Researcher: A proline sits within a helix at the site this nanobody faces on N-acetylglutamate synthase, a GNAT family enzyme from Cyclobacteriaceae.

The target sequence is: MVQITPAHRSHLPQIQEMAKVIWPLTFGAILSQKQLAYMLEMMYSLPSLQQQMEEKGHRFLIAQKDRKAVGFCSYELHYMGSPDLKIHKLYLLPEAQGKGTGREILTYLEKTARKNGMESMLLNVNKFNHNAYGFYISQGFNQIAAEVIPIGNGFVMDDFILEKKI

The starting nanobody is: QVQLQESGGGLVQAGGSLRLSCAASGNTSSIFLYGWYRQAPGKEREFVAGIVRRYTYYADSVKGRFTISRDNAKNTVYLQMNSLKPEDTAVYYCAAWDLKKKREYWGQGTQVTVSS

Modelled complex:
């Protein structure tokens, strides 16, 4: 049902538009509006997305249903020189949630990790994002650390770091 | 450039209902997010509900009791508050964010008092 394909520069405006909807829904009750706006600019401005894709080695995926984008993901192989696939972004519009789309994306990433000789998948999840945390635990991830991450402008993210061994 | 005016506050007994309105005027074409916040005496302002396009989200304390909605034709955002409790007593503020222009807008607030 859902098609998961590599995204290219031309898809970045669609990814930005999805993020502008998904981030308030995910974080609007957790983060201040000032922090939310700052992070959307920092991580989802078109120049920032392009730099991530073309200079920082992040690979992007788009999930589509009936030719409409319903989610996106980005990942990095050999994260920090280690044999780890880092999932930097995995976000779905509400209509794609609870229907196995997240699992399909993780299955795609696990196959990608194996094909490229990675030994684990890593991700960060905000400690107050209980739904996402529960989802990743159900998919075989385990918490390996907690971290307070400065993100600039005096803001922080309180994250758990989760790992799934391949 | 954007002005927000709340209305519909007042005194209501516990278990009752109120509907708040937030009329937006000015150039609202690039507003991406509207929200309701509240501030009780001696407390910090807290998030209540938000709306982005057709999607809504809520603080846990009001989920199932409050509903945010928007009438695009009237350029008005609503907060339907049901099953009100004394702890809902606060000044309620409407807010809007224009990410493109990097602007936030706030109304002046409307008092809601829930008596026991």
């Amino acid at each position: 049902m859902v098609q998961i394909t590599p995204a290219h520069r031309s898809h970045l405006p669609q990814i930005q538009e999805m993020a502008k909807v998904i981030w308030p829904l995910t974080f609007g009750a957790i983060l201040s509006q000032k922090q939310l706006a700052y992070m959307l600019e920092m991580m989802y401005s078109l120049p920032s997305l392009q730099q991530q894709m073309e200079e920082k080695g992040h690979r992007f995926l788009i999930a589509q249903k009936d030719r409409k984008a319903v989610g996106f993901c980005s990942y990095e192989l050999h994260y920090m020189g280690s044999p780890d696939l880092k999932i930097h972004k995995l976000y779905l519009l509400p209509e794609a949630q609870g229907k196995g789309t997240g699992r399909e994306i993780l299955t795609y990433l696990e196959k990608t990790a194996r094909k490229n000789g990675m030994e684990s998948m890593l991700l960060n999840v905000n400690k107050f994002n209980h739904n996402a945390y529960g989802f990743y635990i159900s998919q075989g991830f385990n918490q390996i650390a907690a971290e307070v991450i400065p993100i600039g402008n005096g803001f922080v993210m309180d994250d758990f770091i989760l790992e799934k061994k391949i | 450039q954007v002005q927000l005016q709340e209305s519909g506050g007042g005194l209501v007994q516990a278990g009752g209902s109120l509907r708040l309105s937030c009329a937006a005027s000015g150039n609202t074409s690039s507003i991406f997010l509207y929200g309701w916040y509240r501030q009780a005496p001696g407390k910090e302002r807290e998030f209540v509900a938000g709306i982005v396009r057709r999607y809504t989200y809520y603080a846990d304390s009001v989920k199932g009791r409050f509903t945010i909605s928007r009438d695009n034709a009237k350029n008005t955002v609503y907060l339907q508050m049901n099953s009100l409790k004394p702890e809902d007593t606060a000044v309620y503020y409407c807010a809007a964010w224009d990410l493109k222009k990097k602007r936030e807008y706030w109304g002046q607030g409307t008092q809601v008092t829930v008596s026991s």

Numbering runs sequentially along each chain, without an antibody scheme. What are the comparisons based on?

Modeller: Every structure and outcome is a computer prediction, with nothing measured in a lab. Each mutant is made from the best design so far, the baseline, and compared with it.

Researcher: The binder's Tyr57, in CDR2, lies against that proline, Pro24, and against Leu25 and Gly28 of the target. What does Tyr57→Arg do?

Modeller: Predicted binding is much weaker. The nanobody has no reliable placement, so there are no new contacts to read. A flexible, charged arginine probably covers this nonpolar stretch of helix less well than a flat ring.

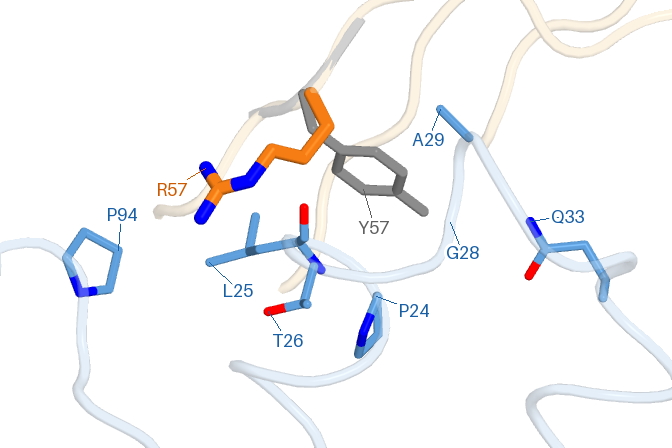
Tyr57→Arg is overlaid on the baseline pose near target Pro24, Leu25 and Gly28, with the old side chain gray, the new one orange and target residues blue. In every panel, a dashed line is a polar contact in that particular model; only those that persist from model to model count as bonds in the text.

Researcher: In CDR1, the binder's Leu33 only grazes target Pro24 and Gln33. How about Leu33→Val?

Modeller: That swap greatly weakens predicted binding and leaves the docking uncertain. Such light contacts don't explain the loss. Leucine may support the shape of its own loop in a way that the shorter valine cannot.

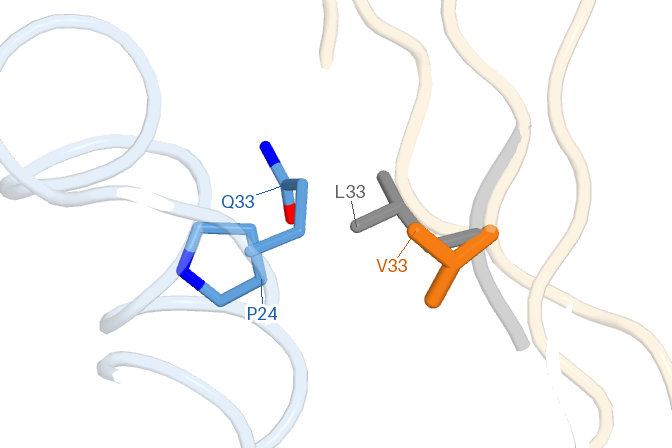
Leu33→Val is overlaid on the baseline pose beside target Pro24 and Gln33.

Researcher: Glu104 in CDR3 rests against the target's Lys34 and forms a salt bridge with it. What happens with Glu104→Phe?

Modeller: The mutant is predicted to bind far more weakly, with no dependable arrangement of the complex. Phenylalanine could lie along the lysine's carbon chain, but it cannot pair with the charge, which is a likely cost.

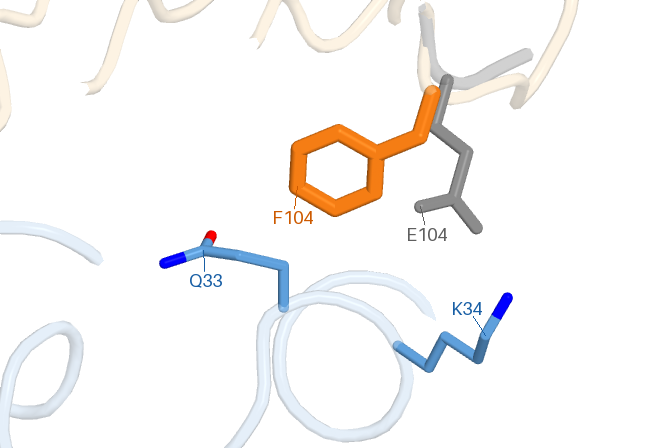
Glu104→Phe is superimposed on the baseline pose by target Gln33 and Lys34.

Researcher: Trp97, also in CDR3, leans on target Gln33. What comes of Trp97→Glu?

Modeller: Predicted binding is essentially unchanged, and the baseline keeps tryptophan. The glutamate hydrogen-bonds to target Gln33 and touches both it and Ala37, while the binder's framework Phe47 gains contact with target Gly28. Those gains may be offset by the cost of partly removing a charge from water.

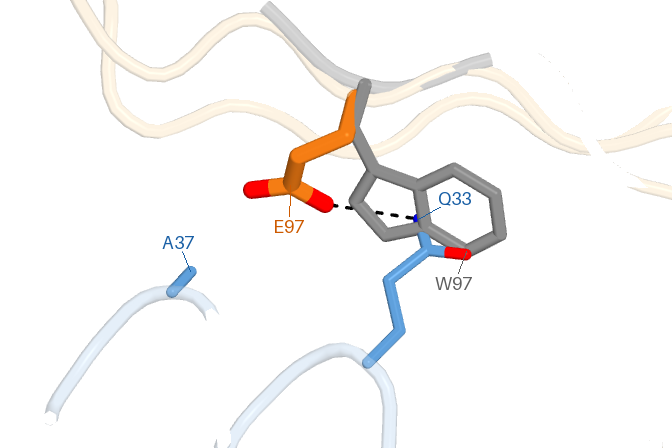
Trp97→Glu is shown with target Gln33 and Ala37.

Researcher: And if that same tryptophan against target Gln33 is changed by Trp97→Val?

Modeller: Predicted binding is stronger, and this mutant becomes the baseline. Valine still sits against Gln33, so no new partner explains the gain. A compact, uncharged side chain may simply fit this space more easily.

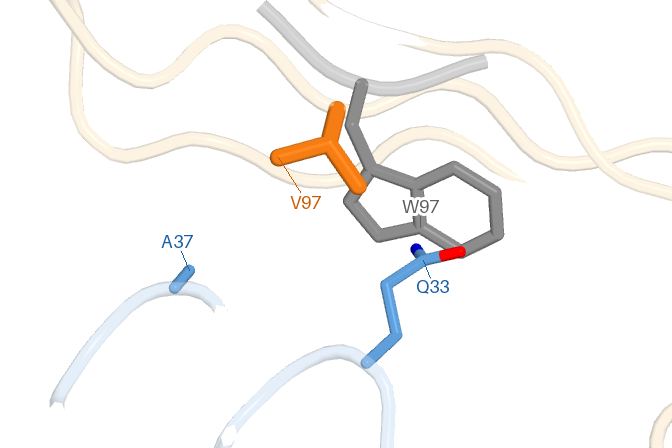
Trp97→Val appears beside target Gln33 and Ala37.

Researcher: Arg53 in CDR2 makes a salt bridge to the target's Glu17. How does Arg53→Gln fare?

Modeller: It strengthens predicted binding, so Gln53 joins Val97 in the baseline. The salt bridge is gone, and glutamine rests on target Val21. Exposed ion pairs often contribute little because water competes for both charges, and a shorter, neutral residue may sit more comfortably by the nonpolar valine.

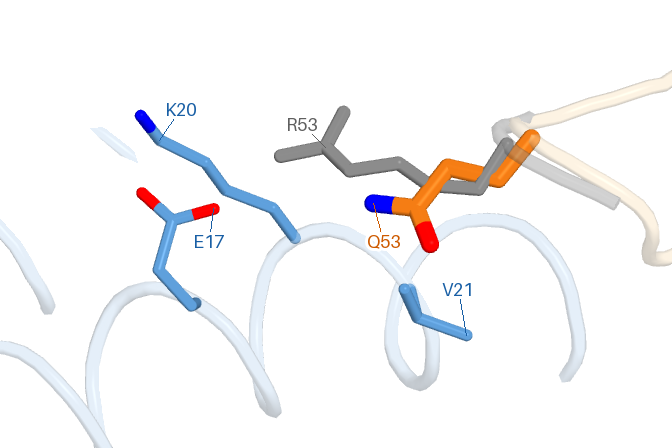
Arg53→Gln is drawn with target Glu17, Lys20 and Val21.

Researcher: The binder's Tyr57 still covers target Pro24, Leu25 and Gly28. What about Tyr57→Ala?

Modeller: Binding is expected to be much weaker, and no trustworthy pose emerges. Glycine has no side chain, so it leaves a flat spot on a helix where a ring can lie close. Alanine's methyl group is probably too small to cover it.

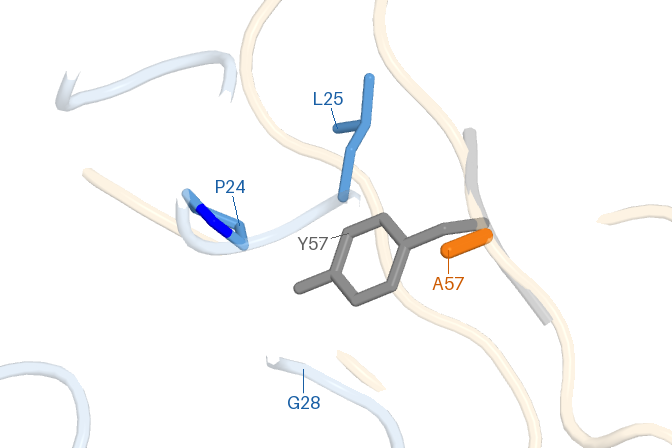
Tyr57→Ala is laid onto the baseline pose at target Pro24, Leu25 and Gly28.

Researcher: Leu99 in CDR3 contacts the target's Lys20 and Ala37. What does Leu99→Lys give?

Modeller: Far weaker predicted binding, with the nanobody's position unresolved. The swap would put a positive charge near that of Lys20 and replace a branched hydrocarbon beside Ala37. Either could be responsible.

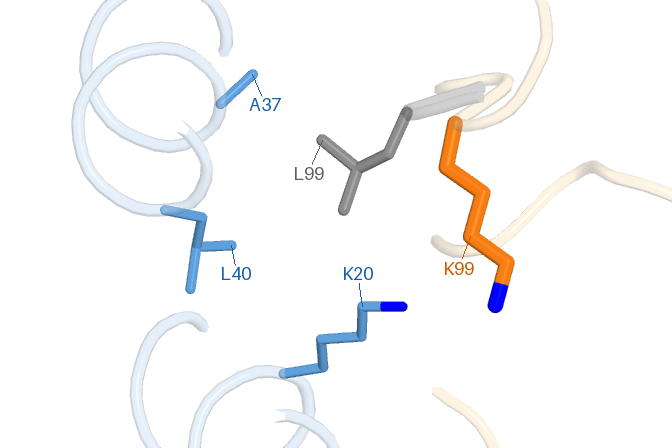
Leu99→Lys is overlaid on the baseline pose among target Lys20, Ala37 and Leu40.

Researcher: In this baseline, the binder's Glu104 hydrogen-bonds to target Gln33 and lies against Lys34. What does Glu104→Phe do here?

Modeller: Again predicted binding is much weaker, and the complex cannot be modelled with confidence. Glutamate has a different polar interaction in each background, and phenylalanine can supply neither. That suggests polar pairing matters here, beyond any particular salt bridge.

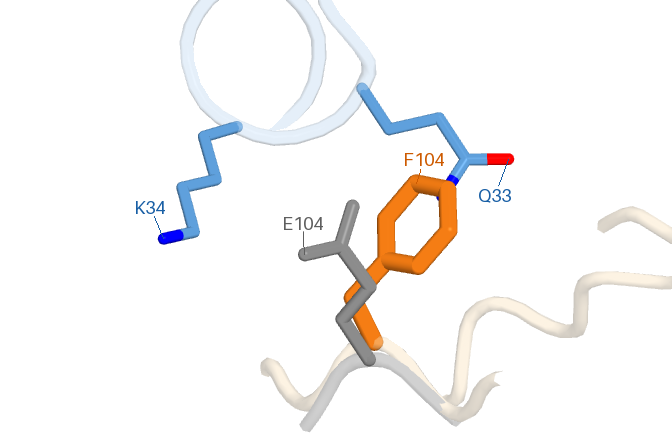
Glu104→Phe is placed on the baseline pose next to target Gln33 and Lys34.

Researcher: Val52 in CDR2 nestles against target Val21 and Pro24. How does Val52→Gly turn out?

Modeller: Modelled binding weakens sharply, and no clear docking remains. Glycine removes the side chain that meets this hydrophobic patch and also makes the backbone more flexible. Both effects plausibly contribute.

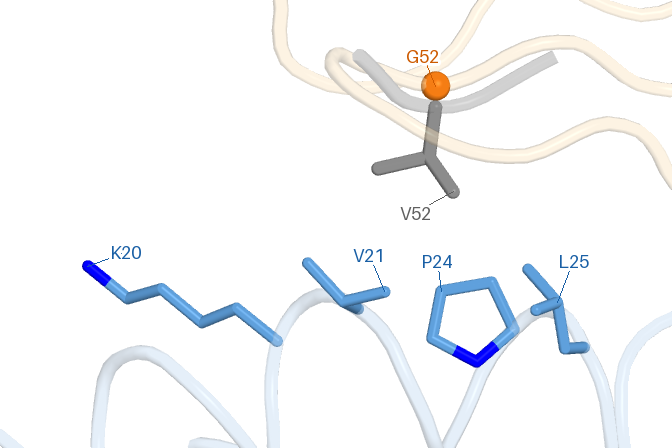
Val52→Gly is superimposed on the baseline pose near target Lys20, Val21, Pro24 and Leu25.

Researcher: The binder's Val97 touches target Gln33. What is the effect of Val97→Ile?

Modeller: Predicted binding is weaker, so valine stays. Isoleucine touches Gln33 too, and the contacts alone don't account for the difference. Since valine also does better than tryptophan and glutamate, limited room is a reasonable guess.

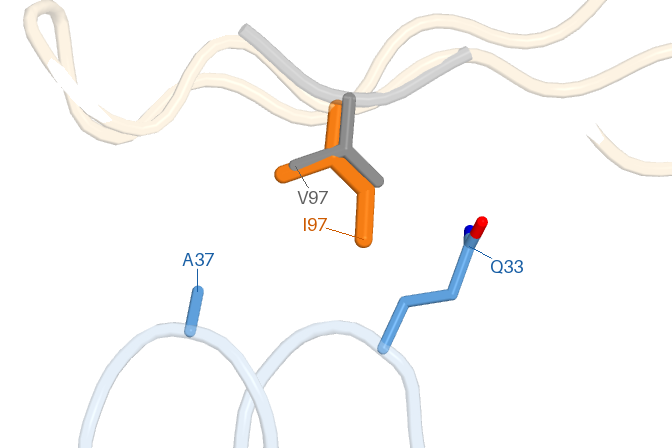
Val97→Ile is shown alongside target Gln33 and Ala37.

Researcher: Back at the CDR2 tyrosine over target Pro24, Leu25 and Gly28, what about Tyr57→Ile?

Modeller: The prediction is for much weaker binding, without a credible placement on the target. Being hydrophobic is apparently not enough. Arginine, alanine and isoleucine all lack the broad aromatic face, which is probably what suits this surface.

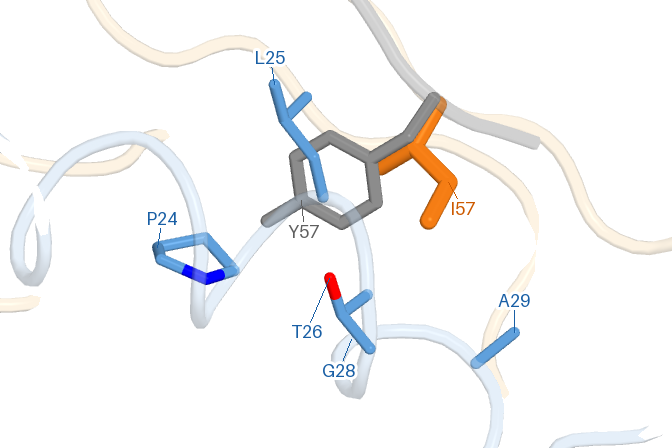
Tyr57→Ile appears with target Pro24, Leu25, Gly28 and their neighbours.

Researcher: Arg54 in CDR2 forms a salt bridge with the target's Glu95. What follows from Arg54→Glu?

Modeller: Predicted binding becomes far weaker. The new glutamate keeps no consistent contact with the target, likely because an attraction has become a repulsion between negative charges. Unlike the neutral swap at binder position 53, this one reverses the charge, so it doesn't tell us what the bridge alone is worth.

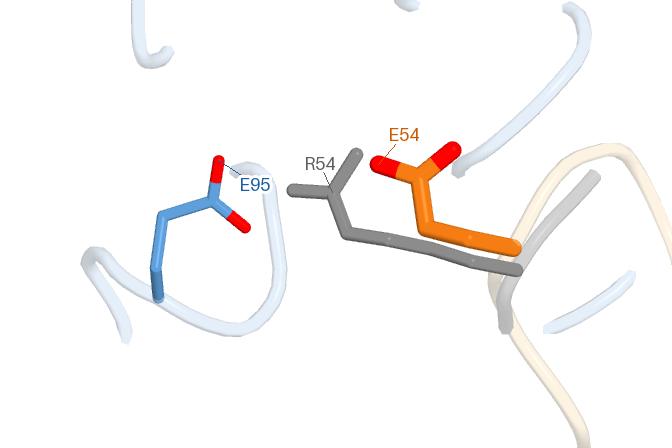
Arg54→Glu is drawn with target Glu95.

Researcher: With the binder's Leu99 against target Lys20 and Ala37, how does Leu99→Val compare?

Modeller: This mutant has much weaker predicted binding. Valine makes no lasting contact with the target. It is nonpolar like leucine but one carbon shorter, so together with the lysine mutant it suggests that the position needs both reach and hydrophobic character.

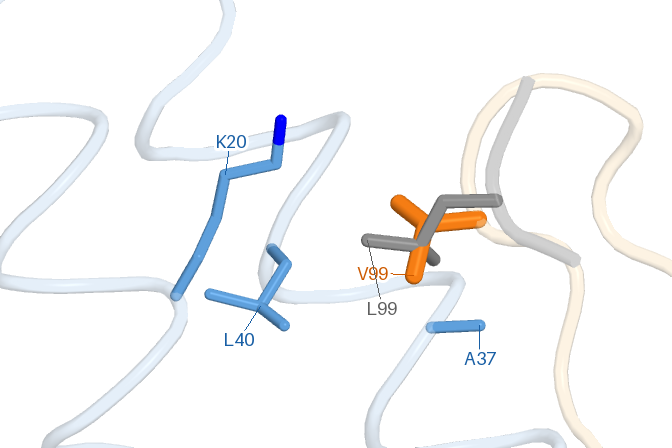
Leu99→Val is shown near target Lys20, Ala37 and Leu40.

Researcher: Tyr55 in CDR2 touches target Val21, Leu25, Pro94 and Glu95, and hydrogen-bonds to that glutamate. What does Tyr55→His change?

Modeller: It makes predicted binding much weaker. Histidine still meets Val21, Leu25 and Pro94, but loses the contact and hydrogen bond with Glu95. The salt bridge from the binder's Arg54 to Glu95 disappears as well. Tyrosine's hydroxyl, which reaches farther, may hold the glutamate where the arginine can pair with it.

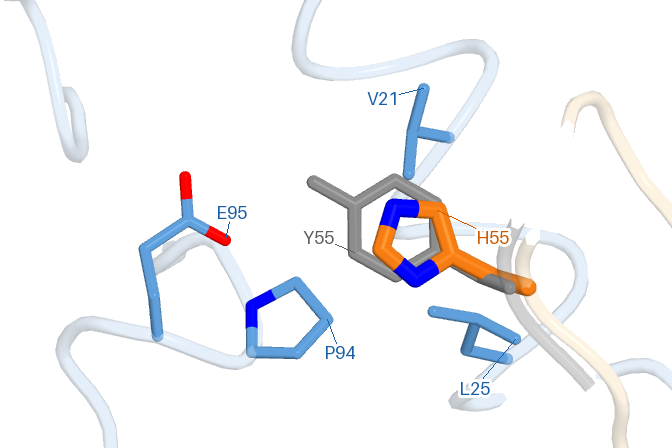
Tyr55→His appears among target Val21, Leu25, Pro94 and Glu95.

Researcher: Phe32 in CDR1 sits against target Lys20, Pro24 and Leu40. What happens with Phe32→Trp?

Modeller: Binding is predicted to be stronger, and the swap enters the baseline. Tryptophan keeps those partners, extends to target Leu36 and Ala37, and hydrogen-bonds to the backbone of Lys20. Its larger ring system probably fills the space between the helices better, and its NH offers a donor that phenylalanine lacks.

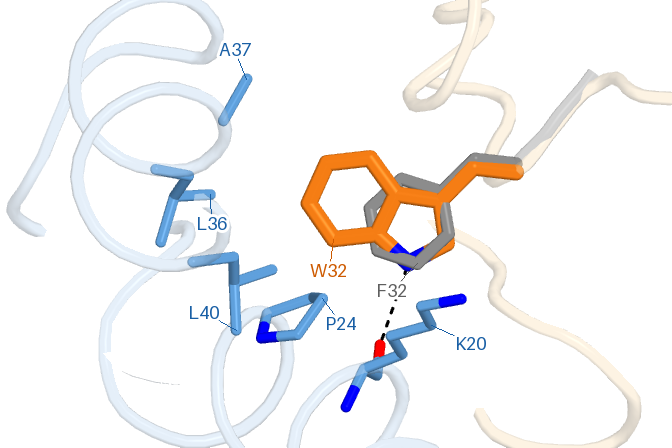
Phe32→Trp is shown with target Lys20, Pro24, Leu36, Ala37 and Leu40.

Researcher: Which design comes out best overall?

Modeller: The one carrying Phe32→Trp, Arg53→Gln and Trp97→Val. Its predicted binding is far stronger than the starting nanobody's, and its interface is modelled with confidence.

Its sequence is: QVQLQESGGGLVQAGGSLRLSCAASGNTSSIWLYGWYRQAPGKEREFVAGIVQRYTYYADSVKGRFTISRDNAKNTVYLQMNSLKPEDTAVYYCAAVDLKKKREYWGQGTQVTVSS

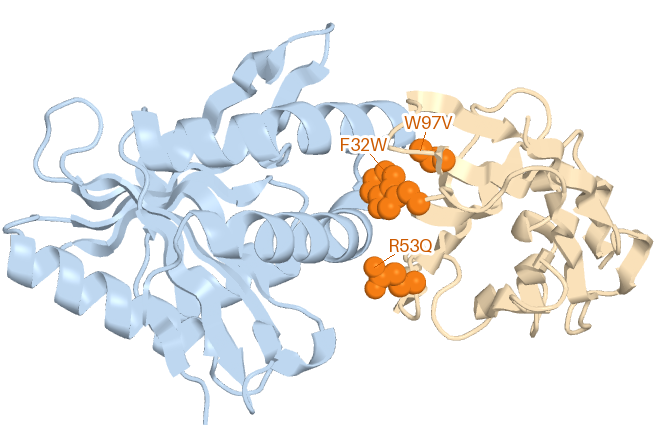
The whole final complex has the target in pale blue and the binder in pale orange, with side chains that differ from the start as orange spheres.

Researcher: So what does this target want from a binder?

Modeller: The predictions favor aromatic and hydrophobic cover for the helical surface around target Pro24. On the binder, that means a large ring with a hydrogen-bond donor at 32, tyrosine's flat face at 57, valine at 52 and leucine's reach at 99. Leu33 is worth keeping despite its modest contact.

They also favor particular polar partners: binder Tyr55 and Arg54 together at target Glu95, and binder Glu104 near target Gln33 and Lys34. Of the residues tried, neutral glutamine does best at binder position 53 and compact valine at 97. In the framework, Tyr37 hydrogen-bonds to target Gln33 and Phe47 lies over target Gly28 and Ala29, though no swap tests either.

The predictions argue against shrinking the hydrophobic contacts, removing the ring at 57, placing like charges opposite target Lys20 or Glu95, putting phenylalanine at 104, or going larger than valine at 97.